A protein surface that mixes oily and charged side chains poses a double problem: a binder must cover the nonpolar patches without stranding the charges beside them. The site considered here, formed from strands, loops and a short helical stretch of a YopX domain-containing protein from Megasphaera, was a surface of this kind. The starting binder was a 67-residue minibinder with three helices.

Target sequence: MDTQWIDYRAWHHDKKVMIHVSEIDFRKHRIKGRAKDEVISARFDEVTLMPWTTYYDDSHDDVMIYEGDIVEVTHKDMKKRFVIDNEMGILLARCIADDLYPFVTFDLAMLLDDDERIKVIGNAYENPELLEMKEV

Starting binder: RRRRGEISEERKGKILLILLRKLREHGDRLSEAQVRRNQREVSGQLSPEDAERLAAAVERLLAARRQ

Backbone model:
Amino acid sequence: MDTQWIDYRAWHHDKKVMIHVSEIDFRKHRIKGRAKDEVISARFDEVTLMPWTTYYDDSHDDVMIYEGDIVEVTHKDMKKRFVIDNEMGILLARCIADDLYPFVTFDLAMLLDDDERIKVIGNAYENPELLEMKEV
Amino acid sequence: RRRRGEISEERKGKILLILLRKLREHGDRLSEAQVRRNQREVSGQLSPEDAERLAAAVERLLAARRQ
């Protein structure tokens, strides 16, 4: 294991806020964290938990990549957008133009090993407009 | 980079299974050209053997559509 810690964020479905999680209570099925200046407590069924993938993007800020993030992958002059997902315990980058490219899905670790640049540009919850970006 | 270069054998097998499921779920709504384009985009992450297995599945889907 290269990683020494665990990190989560949580999208609160009703409040429409992203929570930076500080506590997870598995016995009471609750999380607690901070959204801007507010401390928020929520039940598991009120949020979507997004683990940190343990990877960073290629930006100068080394942004942490979480599940649910939208990343832009640049190869030469071509840019494509992917949502970070998890299936069968595999971290994946799934192409957002899935009406045309529904099985264009990559192992995230392989994209991070390529000569491609990956940048977090948002996430599927705070930036749903980025999922509507068309290639046309 | 500081990233791992290799994917475990177990993980490689899961990638193929995920791709085959997506082909079964979505392949029929795509044109032949679109199916082959999707296949080309994802084949590079597969071993040569698994890329051949994906290609065979694509050809079976396309052949079945001509029936």

Every structure and every effect on binding described here was computed, and none was measured. In the starting model, the binder's first helix lay across target E87, M88, I90 and L92 and reached target F103, T105 and D107. Its second helix followed the target from L100 to M110. Each mutant was made from the current lead, initially the starting binder, and compared with it. Residues below belong to the binder unless assigned to the target.

Applied to the starting binder, K14E/Q39R was predicted to be detrimental to binding. K14, in the first helix, had rested against target M88 and I90 and hydrogen-bonded to the M88 backbone. Glutamate, which is shorter and cannot donate such a bond when ionized, kept only the I90 contact. Position 39 merely grazed target F103 as either residue, while R29 lost its contacts with target D99 and P102. The reduced coverage of M88 may have contributed, although the two mutations were not separated.

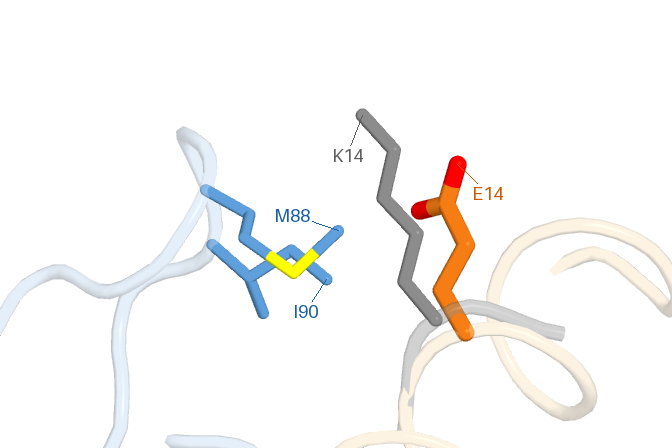
K14E beside target M88 and I90, with the old side chain in gray, the new one in orange and target residues in blue. Dashes in these pictures mark polar contacts in a single prediction; only those that persist from model to model count as bonds in the text.

Following E6D/H26L, the binder was expected to bind less tightly. E6, in the N-terminal loop, had no lasting contact with the target, whereas H26, late in the first helix, lay against target P102. Leucine replaced a flat, polar ring with a branched hydrocarbon. The mutant could not be placed reliably on the target, so the cause remained uncertain.

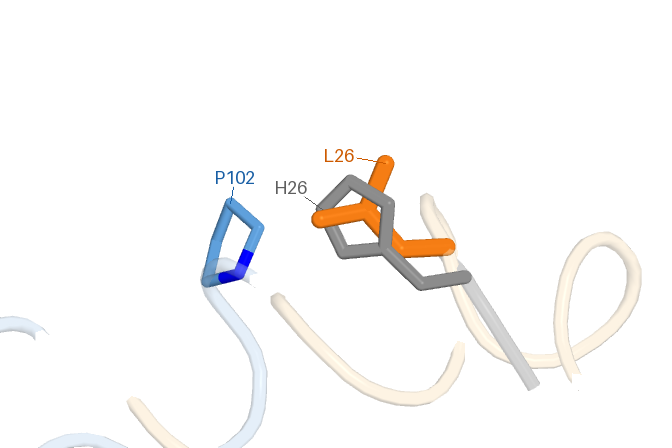
H26L near target P102.

With R3K/R4Y/I15K, the binder was predicted to hold the target far less firmly. R3 had made no steady contact and R4 only brushed target D113, but I15 sat in the middle of the first helix's binding face, against target I90 and D107. No dependable complex emerged. Although lysine might seem a partner for D107, the cost of burying its charge beside I90 was a plausible explanation.

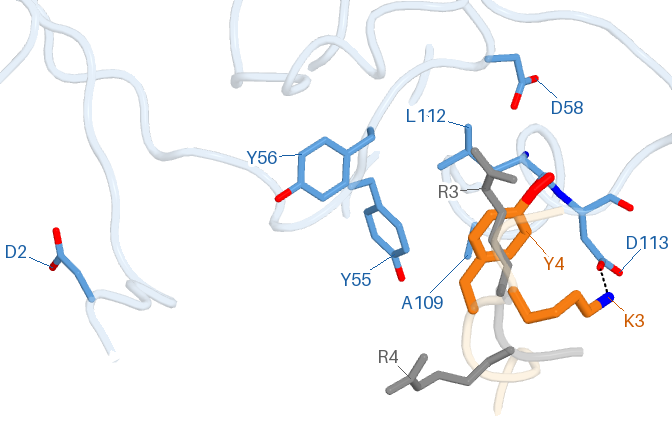
R4Y and R3K with nearby target residues, including D58, L112 and D113.

Once R3A/L19R was introduced, the predicted interaction weakened sharply, and the binding geometry was again uncertain. R3 had no contact to lose. L19, in the first helix, only just reached target F103 and T105, but even a lightly touching residue can occupy a sheltered space. A long, charged arginine probably suited that space poorly.

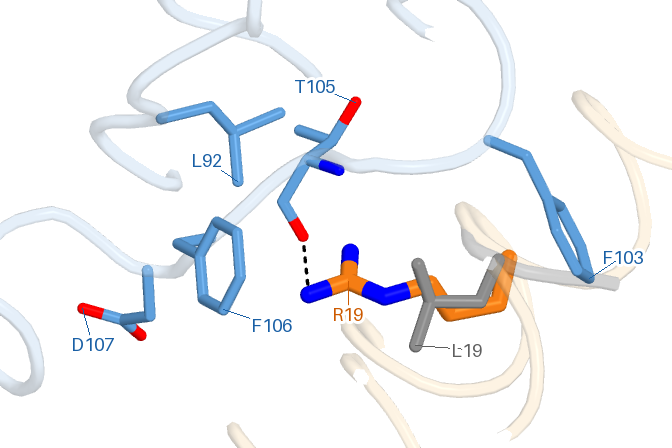
L19R among target L92, F103, T105, F106 and D107.

The pair I18L/K22E was predicted to be strongly detrimental. I18 had nestled among target E87, M88, I90 and L92. One helical turn away, K22 had formed a salt bridge with target E87 and lain along target F103 and T105. The mutant both shifted a hydrophobic branch point and reversed a charge, and without a trustworthy model of the complex neither change could be singled out.

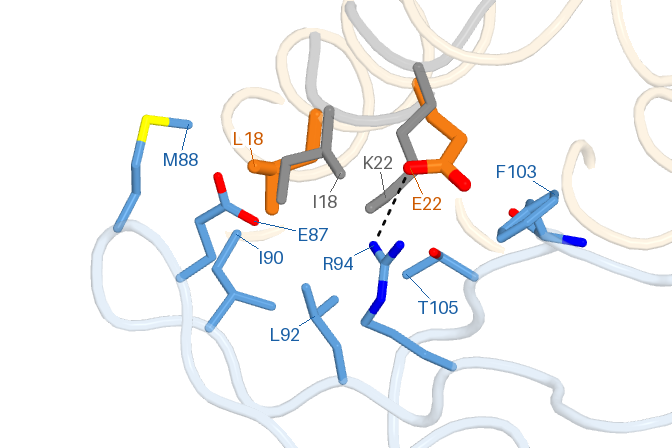
I18L and K22E with target E87, M88, I90, L92, R94, F103 and T105.

Following I7V/R11A/R37E, binding was expected to be much looser. I7 had touched target D107 and M110, R11 had covered target I90 while forming a salt bridge with D107, and R37, in the second helix, had leaned on target Y101. The mutant found no convincing placement. Alanine could supply neither the reach nor the charge of R11, a likely loss, although all three side chains had been shortened. The starting binder remained the current lead.

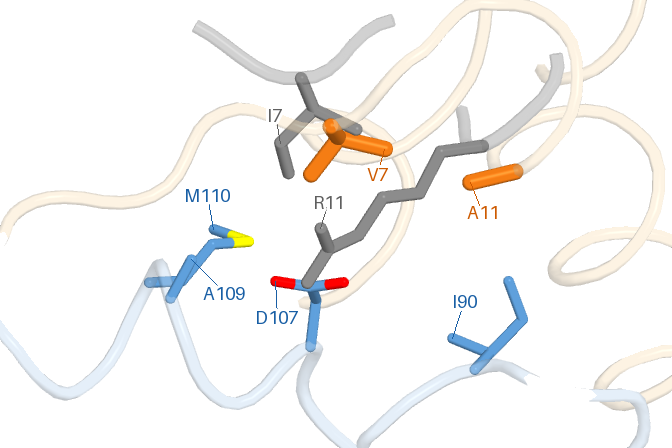
R11A and I7V beside target I90, D107, A109 and M110.

With I15M/E41Q, the binder held the target more firmly in the prediction. Methionine retained the contacts of I15 with target I90 and D107 and also reached target L92, as a longer, flexible, unbranched side chain can. In the second helix, Q41 exchanged the salt bridge between E41 and target K80 for a hydrogen bond, kept target V104 and added target Y101. Broader packing at either position could have accounted for the gain. K14 and R29 lost their hydrogen bonds to the backbone of target M88 and D99, suggesting that neither bond was essential. This mutant became the current lead.

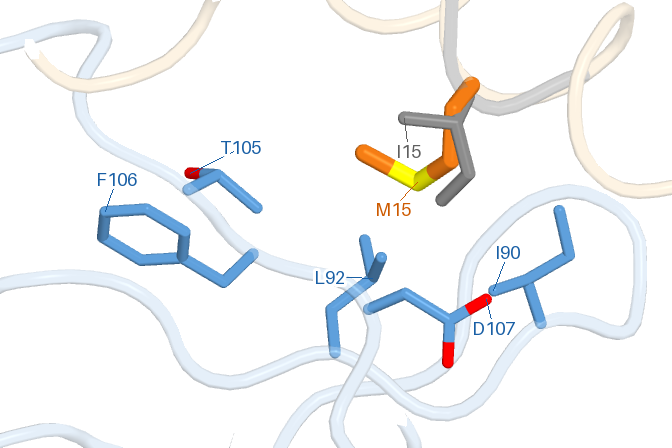
I15M with target I90, L92, T105, F106 and D107.

Once L16F/R60E/L62I was added, the computed interaction strengthened. Neither position 16, in the first helix, nor positions 60 and 62, in the third, had a steady target contact before or after. Elsewhere, M15 drew away from target I90, R37 left target Y101, and N38 lost its hydrogen bond to the target F103 backbone. The contacts therefore did not explain the gain, which may have arisen within the binder's own fold. All three mutations were carried forward.

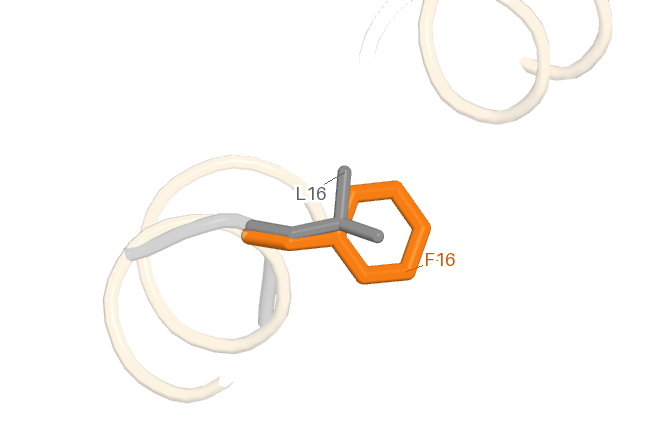
L16F, with no target residue close enough to be drawn.

Applied to the current lead, L23Y/V42L was predicted to be highly unfavorable for binding. L23, in the first helix, had pressed against target F103, but tyrosine made no stable contact. In the second helix, L42 kept the contact of V42 with target V104 and added target F106. Meanwhile H26 came away from target P102, and N38 from F103. The two larger side chains may have disturbed the seating of the helices around that phenylalanine.

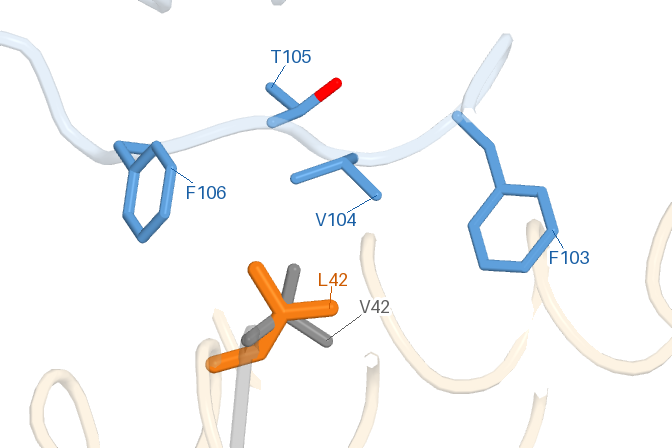
V42L beside target F103, V104, T105 and F106.

Following L23E/L30K, the binder was expected to bind far less tightly. L23 had met target F103, and L30, in the loop between the first two helices, had met target P102. No reliable binding arrangement was found. Both mutations brought charges to nonpolar rings, which would offer little compensation for stripping away their water.

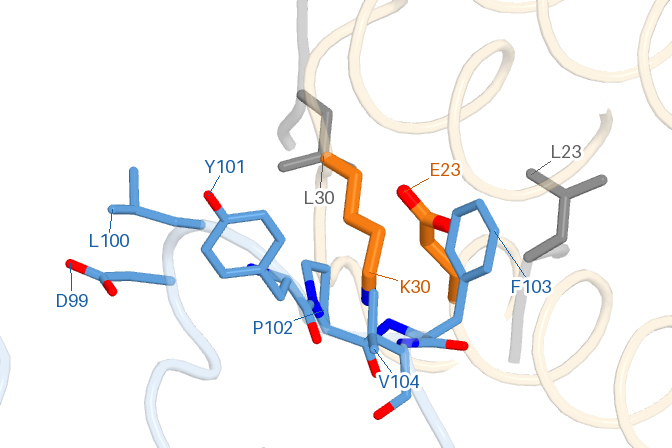
L30K and L23E, superimposed on the current lead's pose, beside the target segment from D99 to V104.

With M15L/I18W, the predicted hold on the target was much weaker. In the current lead, M15 touched target L92, T105, F106 and D107, and I18 touched target E87, M88, I90 and L92. Both replacements were hydrophobic, yet the complex could not be modelled with confidence. Shape probably mattered, since leucine lacks methionine's reach and tryptophan needs far more room than isoleucine.

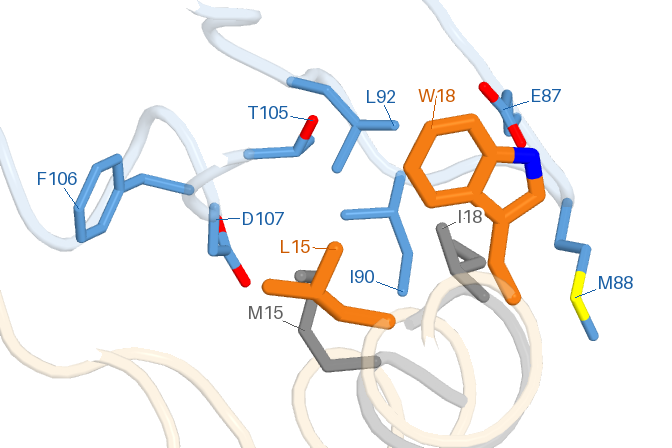
I18W and M15L, superimposed on the current lead's pose, with target E87, M88, I90, L92, T105, F106 and D107.

Once L19I/L23H/R37L was introduced, the modelled interaction weakened greatly. I19 still grazed target T105 but no longer F103, H23 kept the F103 contact of L23, and L37 reached target L100 where R37 had been free. M15 regained target I90, H26 shifted from target P102 to F103, and K22 lost F103. This reshuffling gave no clear explanation. However, tyrosine, glutamate and histidine at position 23 had all appeared in much poorer mutants, consistent with a preference for leucine there.

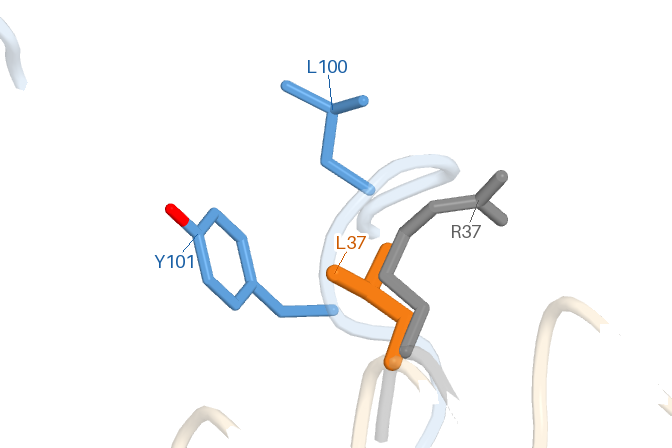
R37L near target L100 and Y101.

The combination V35S/V42L was predicted to impair binding severely. Position 35, in the second helix, only skimmed target F103 as either valine or serine. L42 extended from target V104 to F103 and F106, so added contact was no guarantee of a better prediction. Its presence in two much poorer mutants suggested that leucine was too bulky here, although serine at 35 could also have destabilized the helix.

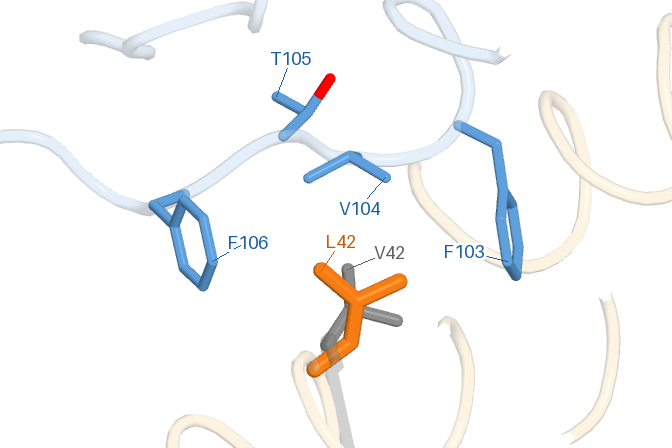
V42L against target F103, V104, T105 and F106.

Following K22E/R40E, the binder was expected to bind more tightly. Position 40, in the second helix, had no steady target contact in either form. E22 gave up the lysine's salt bridge with target E87 and its contact with target F103, forming instead a salt bridge with target R94 and a hydrogen bond to target T105. These apparently outweighed the new proximity of like charges, E22 to target E87 and R21 to target R94, although R40E may also have helped. The result cast suspicion on I18L in the earlier I18L/K22E mutant, with the caveat that the background had since changed. This mutant became the current lead.

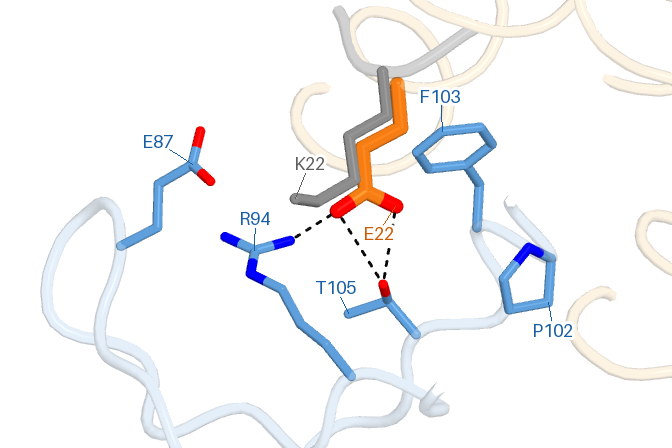
K22E with target E87, R94, P102, F103 and T105.

With R11Q/E22Y, the binder was predicted to grip the target far less firmly. Q11 still covered target I90 but lacked the salt bridge to target D107. Y22 hydrogen-bonded to target E87 and R94 and spread over target P102, F103 and T105, at the expense of the salt bridge to R94. I7 gained target D107 and Q39 gained F103, which L30 lost. Neutral contacts seemed a poor substitute for the ion pairs, though the share of each mutation was unknown.

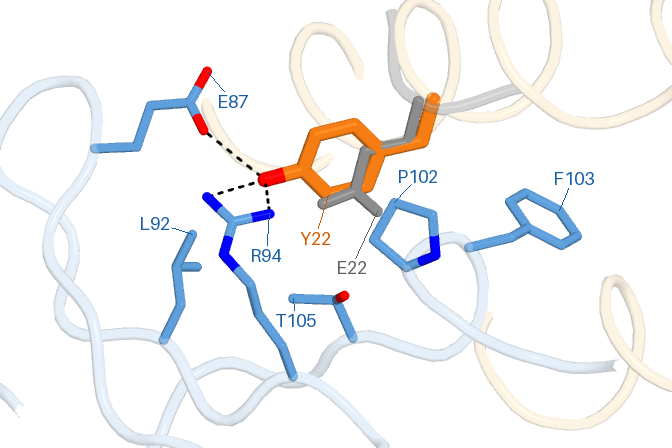
E22Y among target E87, L92, R94, P102, F103 and T105.

Once M15F/I18V was introduced, the computed interaction weakened substantially. F15 touched the same target residues as methionine, but the smaller V18 lost target M88 and L92, keeping only E87. The second helix also adjusted: R37 bonded to the target L100 backbone, Q41 and V42 gained target F106, V42 left target V104, and Q45 lost its bond to the target T105 backbone. An underfilled patch at position 18 was a likely cause, perhaps compounded by the rigid ring at 15.

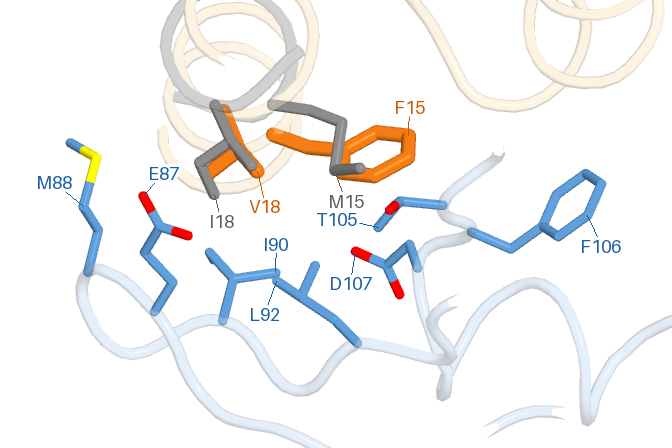
M15F and I18V with target E87, M88, I90, L92, T105, F106 and D107.

The best design overall thus carried I15M/L16F/K22E/R40E/E41Q/R60E/L62I. It was predicted to bind far better than the starting binder, and its interface was modelled with confidence.

Final binder: RRRRGEISEERKGKMFLILLRELREHGDRLSEAQVRRNQEQVSGQLSPEDAERLAAAVEELIAARRQ

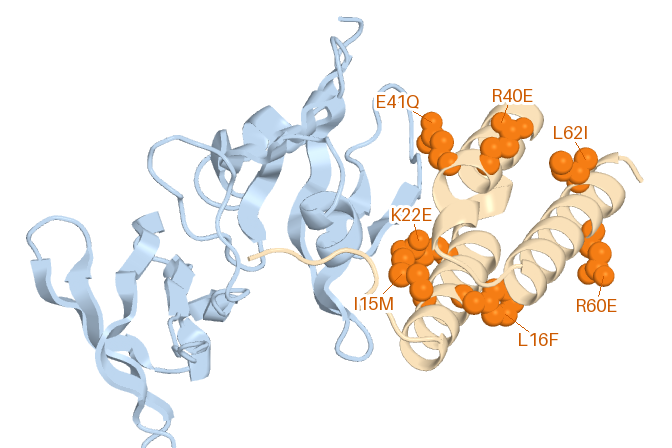
The final complex, with the target in pale blue, the binder in pale orange and side chains that differ from the start as orange spheres.

For this target, the predictions favored a closely fitted hydrophobic face on the first helix: flexible methionine at 15 against target L92, T105 and F106, isoleucine at 18 against target M88 and L92, and leucine at 19 beside target T105. They also favored leucine at 23 and 30, near the target loop bearing P102 and F103, and a compact valine at 42 over target V104. Charges were best placed where they had partners, with arginine at 11 for target D107 and glutamate at 22 for target R94.

The final model also paired R21 with target E87, R2 with target D58 and R4 with target D114, while N38 and Q45 hydrogen-bonded to the target backbone, though none of these was tested alone. Because mutations always came in groups, each preference remained an inference. On that evidence, the predictions argued against charges at 15, 19, 23 or 30, reshaping position 18, enlarging position 42, and trading the salt bridges at 11 and 22 for neutral contacts.